Engineer: The target is a nuclear transport factor 2 family protein from Actinomycetota: MGPIASERDPRITVDAMLQAVNEHQLEKLAASFDADYVNETPSHPERSFRGNAQVKKNWAQIFASIPDVTARVVSSVVDGERAWVELEMSGSKIDGASFLMRGVVIFAVGEDVIRSARFYLEPVEETSGDVDAAVNRVIRSSDRDT

The starting antibody Fv, numbered sequentially along its heavy (H:) and light (L:) chains, is: VH: DVQLQESGPSLVKPSQTLSLTCSVTGDSVTNGLWSWIRKFPGNRLEYMGFVNYAGRAYYNPSLKSRISITRDTSKNQYYLDLNSVTTEDTATYYCANGLMSYWGQGTLVTVSA VL: DIVLTQSPATLSVTPGNSVSLSCRASQSVIWKLHWYQQKSHESPRLLIKYTSELNSGIPSRFSGSGSGTDFTLSINSVETEDFGMYFCQQIHKLSRTFGGGTKLEIK

Folding the sequences together gives this model.
């Protein structure tokens, strides 16, 4: 019996998509995603969308604004058809400002296309205070701010 | 397979504009980034700039306003114009794709009175 | 801008031995460094992309390592076809600066 299609390593498809990102090949990048692709951003639900047409639109804007943007896999693990991929994305905006994002994306892959993903990527805040300051911001009430 | 080929004059006079063409086969200039690089006598390489999928160009700051990189999508070509050349612009000029995994053969351009 | 300093300028080696070529950046390029080979009368050939990723068709005796400002190209068991110039390039900034090169020659 031949291998079951769902047992292919999903990172092969994700790595091909990331190569298209790094080569700024917008058509190949968009084609890595299913026509009915589902994009979830659980920490920012209003940013969720469907379809690879929106993927193409989003990345066209990113490439225009950050002409040297590239992505790197920091680490990844496979869970069935899903790839949990820790990513770093970086570049320079056309106004000279740095662009740096880090986080995890969980890609679901089927038949050599990305069918859905959950994005947990955030901008890196390099000067936002230490861990004590961060915890204080999370736990304090607005009454204490006055 | 992607193939790139430079074409243009081999001799340019000082103060003139150096103009080169890169013809691309096996991929579209509307996909990815398309670069110009030059190699000076003495084996020094300089990245000059690129044009992206949308036709917007980005340049090495060292070349400032002397450089223009443009494209013609109907011919699947992109171009280098380098203004106000001097003998210091004598070099072998290469075109290459964005990751520079595919390079043209290079064309020697001499700037001489 | 970012200056890449390659050392040594010339490296003489007997085929079969292993070598390491150094590239040092004047400021961090994180992981955005490429390595190229150029033989006489040929165009540059991409060997290693993004510090350590072997380009398609490149023999596995080539490898890359490093991060930040210090990078190394390693050639395990040098072959006669490996002699030529080697360049590093940063792609972190738009200048996309090349190093000055290392000449690998037969001892």
């Amino acid at each position: 019996m031949g291998p079951i299609a769902s047992e292919r390593d999903p990172r092969i498809t994700v790595d091909a998509m990331l190569q298209a990102v790094n080569e700024h090949q917008l058509e190949k990048l968009a084609a890595s995603f299913d026509a009915d692709y589902v994009n979830e951003t659980p920490s920012h639900p209003e940013r969720s969308f469907r379809g690879n047409a929106q993927v193409k639109k989003n990345w066209a804007q990113i490439f225009a604004s950050i002409p040297d943007v590239t992505a790197r896999v920091v680490s990844s693990v496979v869970d069935g058809e899903r790839a949990w991929v820790e990513l770093e994305m970086s570049g320079s905006k056309i106004d000279g400002a740095s662009f740096l994002m880090r986080g995890v994306v969980i890609f679901a892959v089927g038949e050599d296309v990305i069918r859905s993903a959950r994005f947990y990527l955030e901008p890196v805040e390099e000067t936002s205070g230490d861990v004590d300051a961060a915890v204080n911001r999370v736990i304090r009430s607005s009454d204490r701010d006055t | 397979d992607v193939q790139l080929q430079e074409s243009g004059p081999s001799l340019v006079k000082p103060s003139q504009t150096l103009s080169l063409t890169c013809s691309v086969t096996g991929d579209s200039v509307t996909n990815g980034l398309w670069s110009w690089i030059r190699k000076f006598p003495g084996n020094r390489l300089e990245y000059m700039g690129f044009v992206n999928y949308a036709g917007r160009a980005y340049y090495n700051p060292s070349l400032k306003s002397r450089i223009s990189i443009t494209r013609d999508t109907s011919k699947n070509q992109y171009y280098l114009d380098l203004n106000s050349v001097t003998t210091e612009d004598t070099a072998t000029y290469y075109c290459a794709n964005g990751l520079m995994s595919y390079w043209g053969q290079g064309t020697l351009v001499t700037v001489s009175a | 801008d970012i200056v890449l300093t390659q050392s040594p300028a010339t490296l003489s080696v007997t085929p079969g031995n292993s070598v390491s070529l150094s590239c040092r950046a004047s400021q961090s390029v994180i992981w955005k460094l490429h390595w190229y080979q150029q033989k006489s009368h040929e165009s540059p050939r991409l060997l290693i992309k993004y510090t350590s990723e072997l380009n398609s068709g490149i023999p596995s005796r080539f490898s890359g390592s490093g991060s930040g400002t210090d990078f190394t190209l390693s050639i395990n068991s040098v072959e006669t076809e490996d002699f030529g110039m080697y360049f590093c390039q940063q792609i972190h900034k738009l200048s996309r600066t090349f190093g000055g090169g290392t000449k690998l020659e037969i001892k």

Analyst: Every structure and binding effect here, however plausible, is predicted rather than measured.

Engineer: H:Phe50 rests on target Pro67, and H:Leu99 on target Glu23. Determine whether predicted binding rises after H:p.Phe50Pro/H:p.Leu99Tyr.

Analyst: No, it falls, and the starting design remains the incumbent. No reliable pose emerges. Proline may distort CDR-H2, or tyrosine may crowd CDR-H3, but this trial cannot separate them.

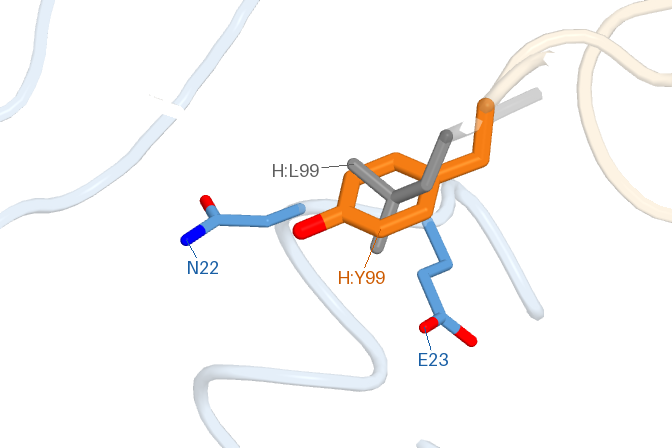
H:p.Leu99Tyr near target Asn22 and Glu23, with the old side chain gray, the new one orange and target residues blue. Throughout, dashed lines are the polar contacts of just the one model drawn; a bond that most other predictions lack is treated as absent in the text.

Engineer: H:Tyr58 touches target Pro67 and Ile94 and hydrogen-bonds to the Ala64 backbone, while H:Leu99 meets target Glu23. Is H:p.Tyr58Phe/H:p.Leu99Val going to bind worse?

Analyst: No, it is predicted to bind better and becomes the incumbent. Phenylalanine loses the hydrogen bond but keeps both nonpolar contacts, and valine still reaches Glu23. The hydroxyl seems dispensable, though the contacts don't explain the gain.

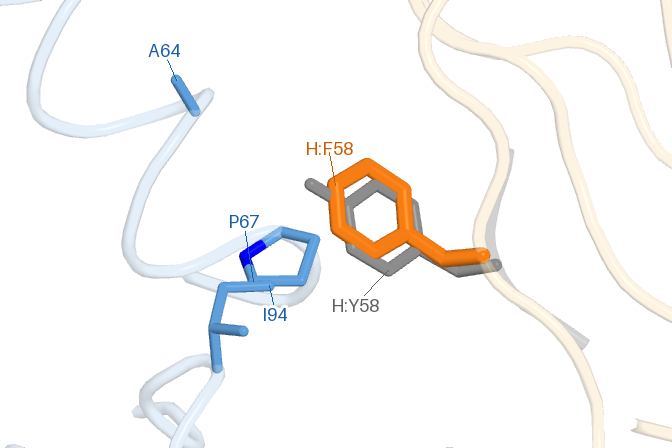
H:p.Tyr58Phe beside target Ala64, Pro67 and Ile94.

Engineer: In CDR-H1, H:Asn31 lies against target Gln25, and H:Gly32 shares a backbone hydrogen bond with target His24. Good or bad for binding: H:p.Asn31Lys/H:p.Gly32Ala?

Analyst: Very bad, by prediction, with no dependable pose. The backbone pairing may need glycine's flexibility, but the lysine could also be responsible.

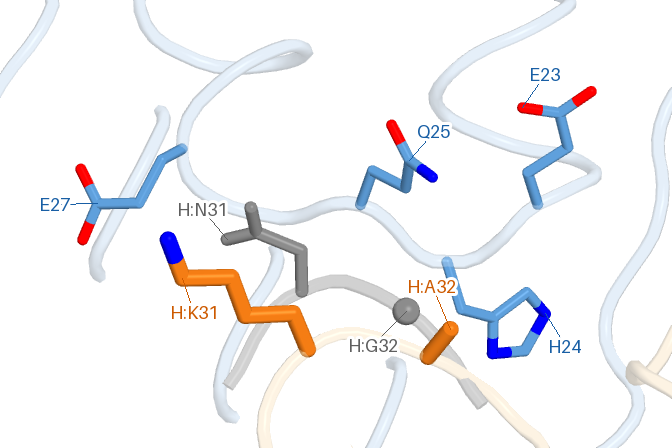
H:p.Asn31Lys/H:p.Gly32Ala near target Glu23, His24, Gln25 and Glu27.

Engineer: In CDR-L3, L:His92 grazes target Asp68 and Ser92, and L:Leu94 grazes that same aspartate. In your view, is L:p.His92Gly/L:p.Leu94Phe a gain or a loss?

Analyst: A predicted gain, and both mutations carry forward. Glycine remains at the fringe, while phenylalanine settles against target Pro67 and Asp68. Aromatic rings pack well on proline, which may help, though neither mutation is tested alone.

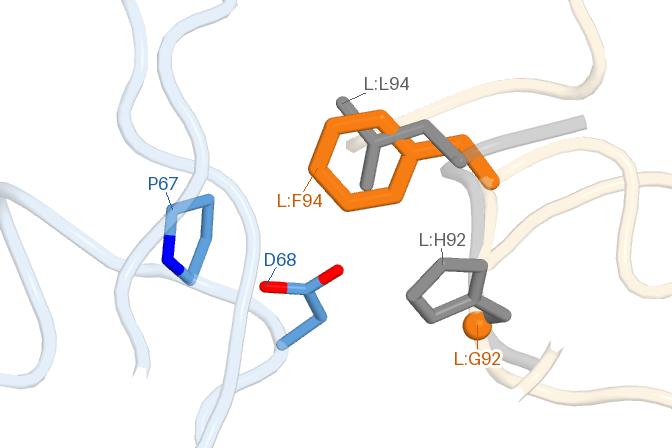
L:p.His92Gly/L:p.Leu94Phe beside target Pro67 and Asp68.

Engineer: In CDR-H2, H:Phe50 contacts target Pro67, and H:Tyr53 covers target Leu26 and Phe63. Determine whether binding rises after H:p.Phe50Trp/H:p.Tyr53Arg.

Analyst: No, predicted binding falls sharply, and the binder cannot be placed with confidence. Tryptophan may be too bulky, and charged arginine probably suits the hydrophobic patch poorly.

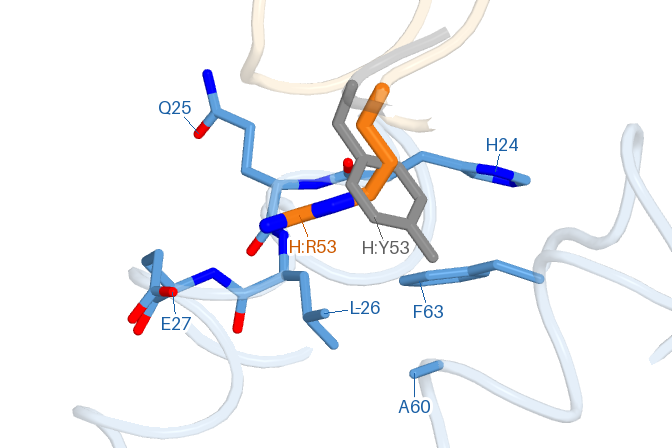
H:p.Tyr53Arg laid onto the earlier design's pose, near target Leu26, Ala60 and Phe63.

Engineer: H:Leu33 leans on target His24 and makes a backbone hydrogen bond with target Glu23. Is H:p.Leu33Gln going to bind worse?

Analyst: Yes, worse, as modelled. Glutamine still touches His24 and hydrogen-bonds to it and to the target's Pro67 backbone, but the Glu23 bond disappears. The new bonds may not repay that loss and the cost of stripping water from an amide.

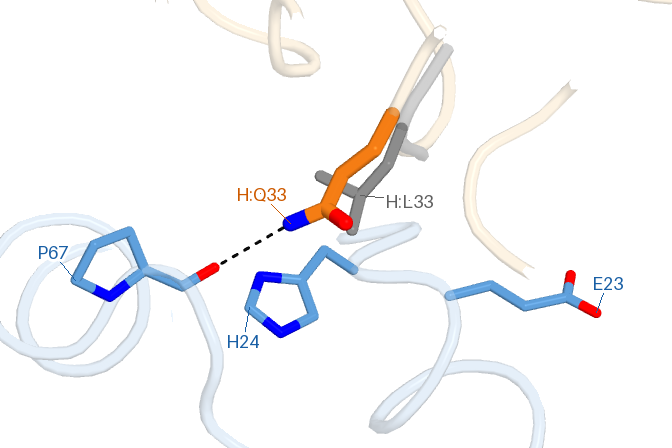
H:p.Leu33Gln among target Glu23, His24 and Pro67.

Engineer: In the incumbent, H:Asp27 of CDR-H1 only brushes target Gln25. Good or bad for binding: H:p.Asp27Ser?

Analyst: Neither, by prediction, so aspartate stays. Serine makes no lasting contact, suggesting that this peripheral interaction contributes little.

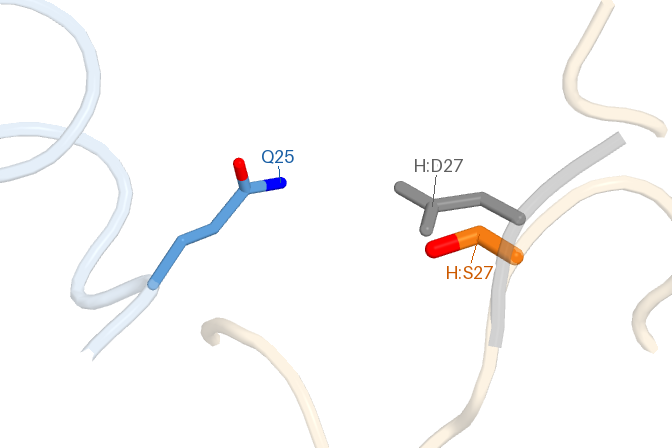
H:p.Asp27Ser near target Gln25.

Engineer: H:Phe50 and L:Phe94 both press on target Pro67, the latter also on target Asp68. Do you expect a gain or a loss from H:p.Phe50Tyr/L:p.Phe94Tyr?

Analyst: A large predicted loss. H:Tyr50 hydrogen-bonds to the Pro67 backbone and L:Tyr94 keeps Asp68, but neither ring now packs against the proline. Accommodating the hydroxyls may displace the rings.

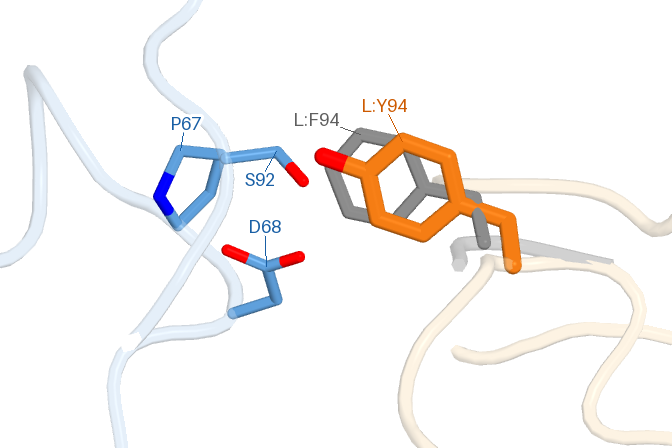
L:p.Phe94Tyr beside target Pro67, Asp68 and Ser92.

Engineer: H:Phe50 sits against target Pro67. Determine whether binding rises after H:p.Phe50Leu alone.

Analyst: No, computed binding falls steeply. Leucine has no stable hold on the target, and a new contact between H:Tyr53 and target Ala60 does not compensate. Being hydrophobic seems insufficient here, so the ring's reach and flat face probably matter.

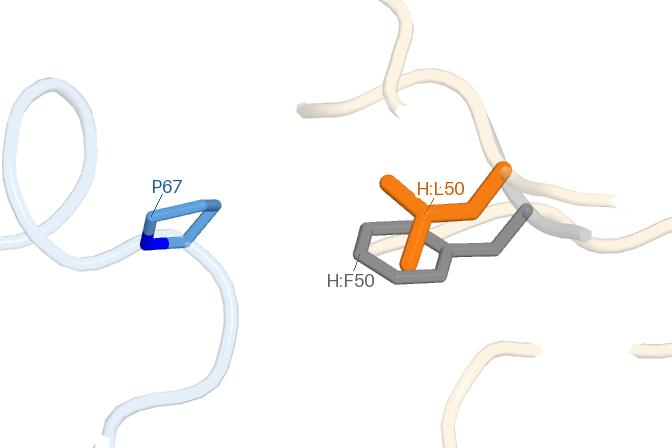
H:p.Phe50Leu beside target Pro67.

Engineer: H:Leu33 touches target His24 and pairs with the target's Glu23 backbone, while L:Phe94 covers target Pro67 and Asp68. Is H:p.Leu33Thr/L:p.Phe94Arg going to bind worse?

Analyst: Yes, far worse, in the prediction. Threonine keeps His24 but loses the backbone bond. Arginine merely skims target Pro67, Lys93 and Ile94, forming no salt bridge with Asp68. Either the lost bond or the lost packing could contribute.

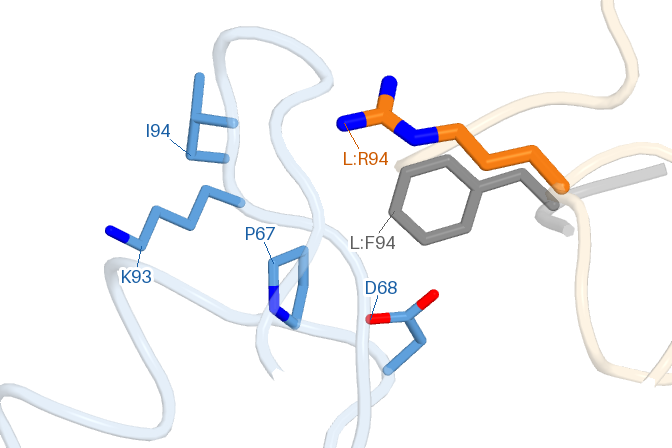
L:p.Phe94Arg near target Pro67, Asp68, Lys93 and Ile94.

Engineer: H:Arg56 in CDR-H2 scarcely reaches target Ala64. Good or bad for binding: H:p.Arg56Gln?

Analyst: Neither good nor bad, as computed, and the incumbent stands. Glutamine is just as marginal there, so the charge appears to matter little.

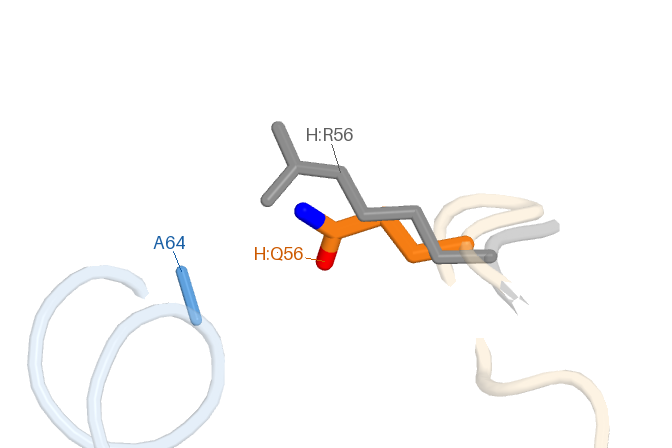
H:p.Arg56Gln near target Ala64.

Engineer: H:Asn31 contacts target Gln25, and L:Phe94 contacts target Pro67 and Asp68. Would you call H:p.Asn31Tyr/L:p.Phe94Lys a gain or a loss?

Analyst: A heavy predicted loss, without a trustworthy pose to explain it. Lysine removes a ring from beside the proline, and tyrosine may crowd CDR-H1, but their effects cannot be separated.

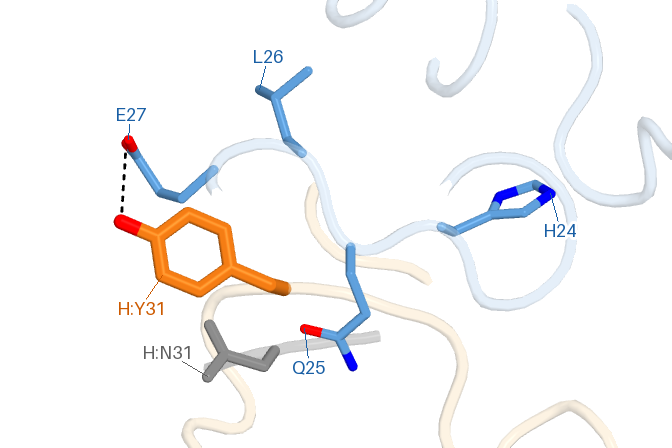
H:p.Asn31Tyr near target His24, Gln25, Leu26 and Glu27.

Engineer: H:Tyr53 lies across target Leu26 and Phe63. Determine whether binding rises after H:p.Tyr53Gly.

Analyst: No, modelled binding falls. Glycine holds no steady contact, and L:Trp31 also loses its packing on target Ala71. Uncovering the hydrophobic patch is the likely cost.

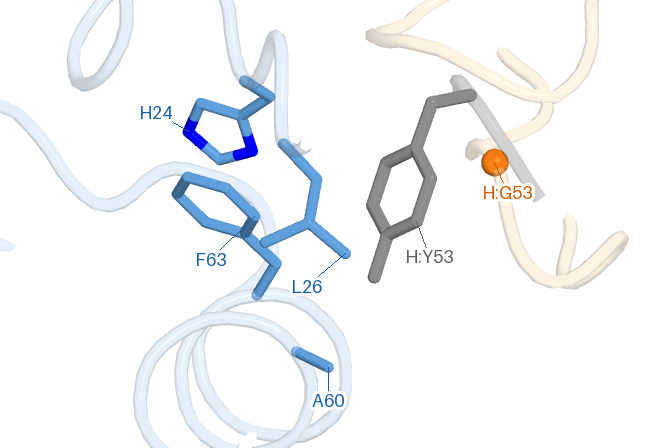
H:p.Tyr53Gly beside target His24, Leu26, Ala60 and Phe63.

Engineer: H:Gly32 pairs with the backbone of target His24, and H:Tyr53 meets target Leu26 and Phe63. Is H:p.Gly32Tyr/H:p.Tyr53Ile going to bind worse?

Analyst: Yes, it is expected to bind worse. H:Tyr32 trades the His24 bond for packing and a hydrogen bond with target Gln25. H:Ile53 keeps only Phe63, while H:Arg56 picks up target Ile94. The new contacts seem worth less than those lost.

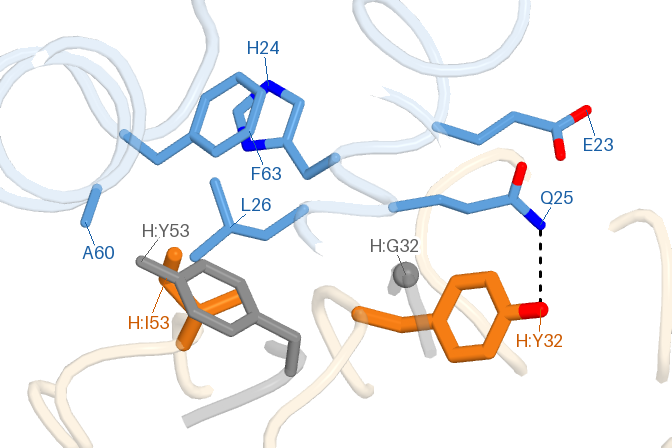
H:p.Gly32Tyr/H:p.Tyr53Ile near target His24, Gln25, Leu26 and Phe63.

Engineer: In CDR-L2, L:Tyr50 rests on target Asn22 and Thr70. Good or bad for binding: L:p.Tyr50Gly?

Analyst: Very bad, according to the prediction. Glycine keeps neither contact, suggesting that this position needs a side chain long enough to reach the target.

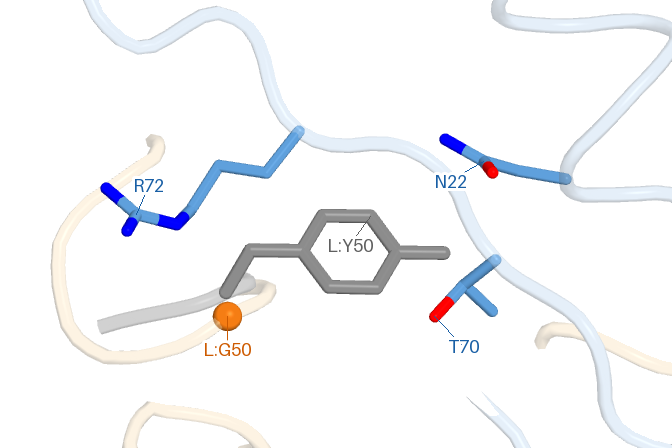
L:p.Tyr50Gly near target Asn22, Thr70 and Arg72.

Engineer: Starting again from L:Tyr50 against target Asn22 and Thr70, is L:p.Tyr50Gln a gain or a loss?

Analyst: A predicted gain, making it the incumbent. Glutamine hydrogen-bonds to target Thr70 and the Ala71 backbone, so its amide probably suits this strand's polar groups better than a ring does. Nearby, L:Trp31 trades packing on target Thr70 for Ser90, and L:Lys32 gives up a hydrogen bond to target Ser90 while gaining one to the Asp68 backbone.

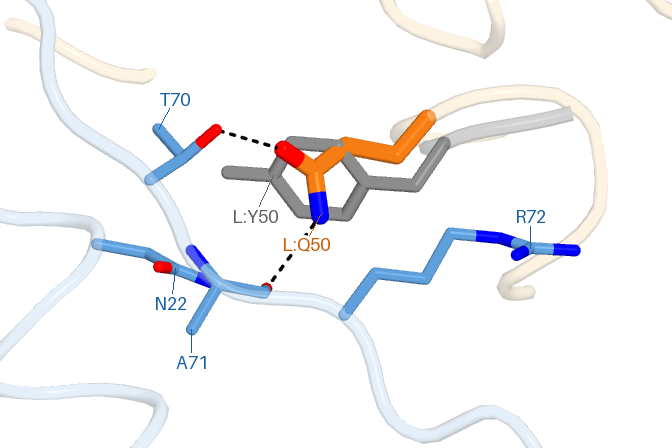
L:p.Tyr50Gln beside target Asn22, Thr70, Ala71 and Arg72.

Engineer: Which design is best overall?

Analyst: The one carrying H:p.Tyr58Phe/H:p.Leu99Val/L:p.Tyr50Gln/L:p.His92Gly/L:p.Leu94Phe. It is predicted to bind far better than the start, with a confidently modelled interface: VH: DVQLQESGPSLVKPSQTLSLTCSVTGDSVTNGLWSWIRKFPGNRLEYMGFVNYAGRAFYNPSLKSRISITRDTSKNQYYLDLNSVTTEDTATYYCANGVMSYWGQGTLVTVSA VL: DIVLTQSPATLSVTPGNSVSLSCRASQSVIWKLHWYQQKSHESPRLLIKQTSELNSGIPSRFSGSGSGTDFTLSINSVETEDFGMYFCQQIGKFSRTFGGGTKLEIK

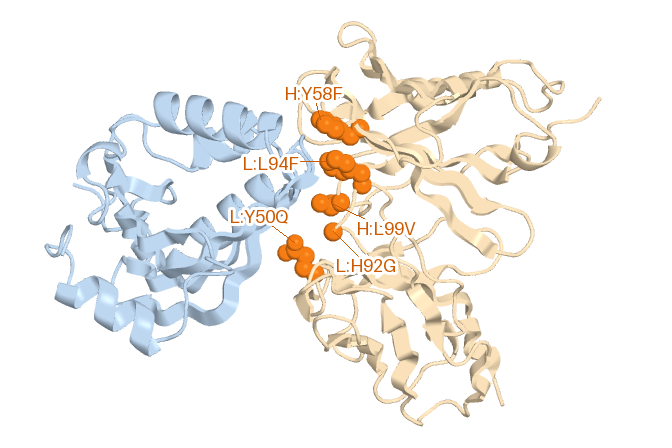
The final complex, with the target pale blue, the binder pale orange and side chains differing from the start as orange spheres.

Engineer: What does this target want from a binder?

Analyst: The predictions favor phenylalanines around target Pro67, at H:50, H:58 and L:94, with the clearest evidence for H:50. They also favor H:Tyr53 over target Leu26 and Phe63, the H:Gly32 backbone and nonpolar H:Leu33 against target His24, and compact H:Val99 beside target Glu23.

Along the target's strands, they favor a side chain at L:50 that can reach and hydrogen-bond, as glutamine does. L:Trp31 and L:Lys32 also bond there in the model, though no trial varies them. H:27 and H:56 each tolerate a neutral polar replacement.

The predictions argue against leucine at H:50, glutamine at H:33, and glycine at H:53 or L:50. On the weaker evidence of paired mutations, they also discourage charge at L:94, added hydroxyls around target Pro67, and larger residues at H:31 and H:32.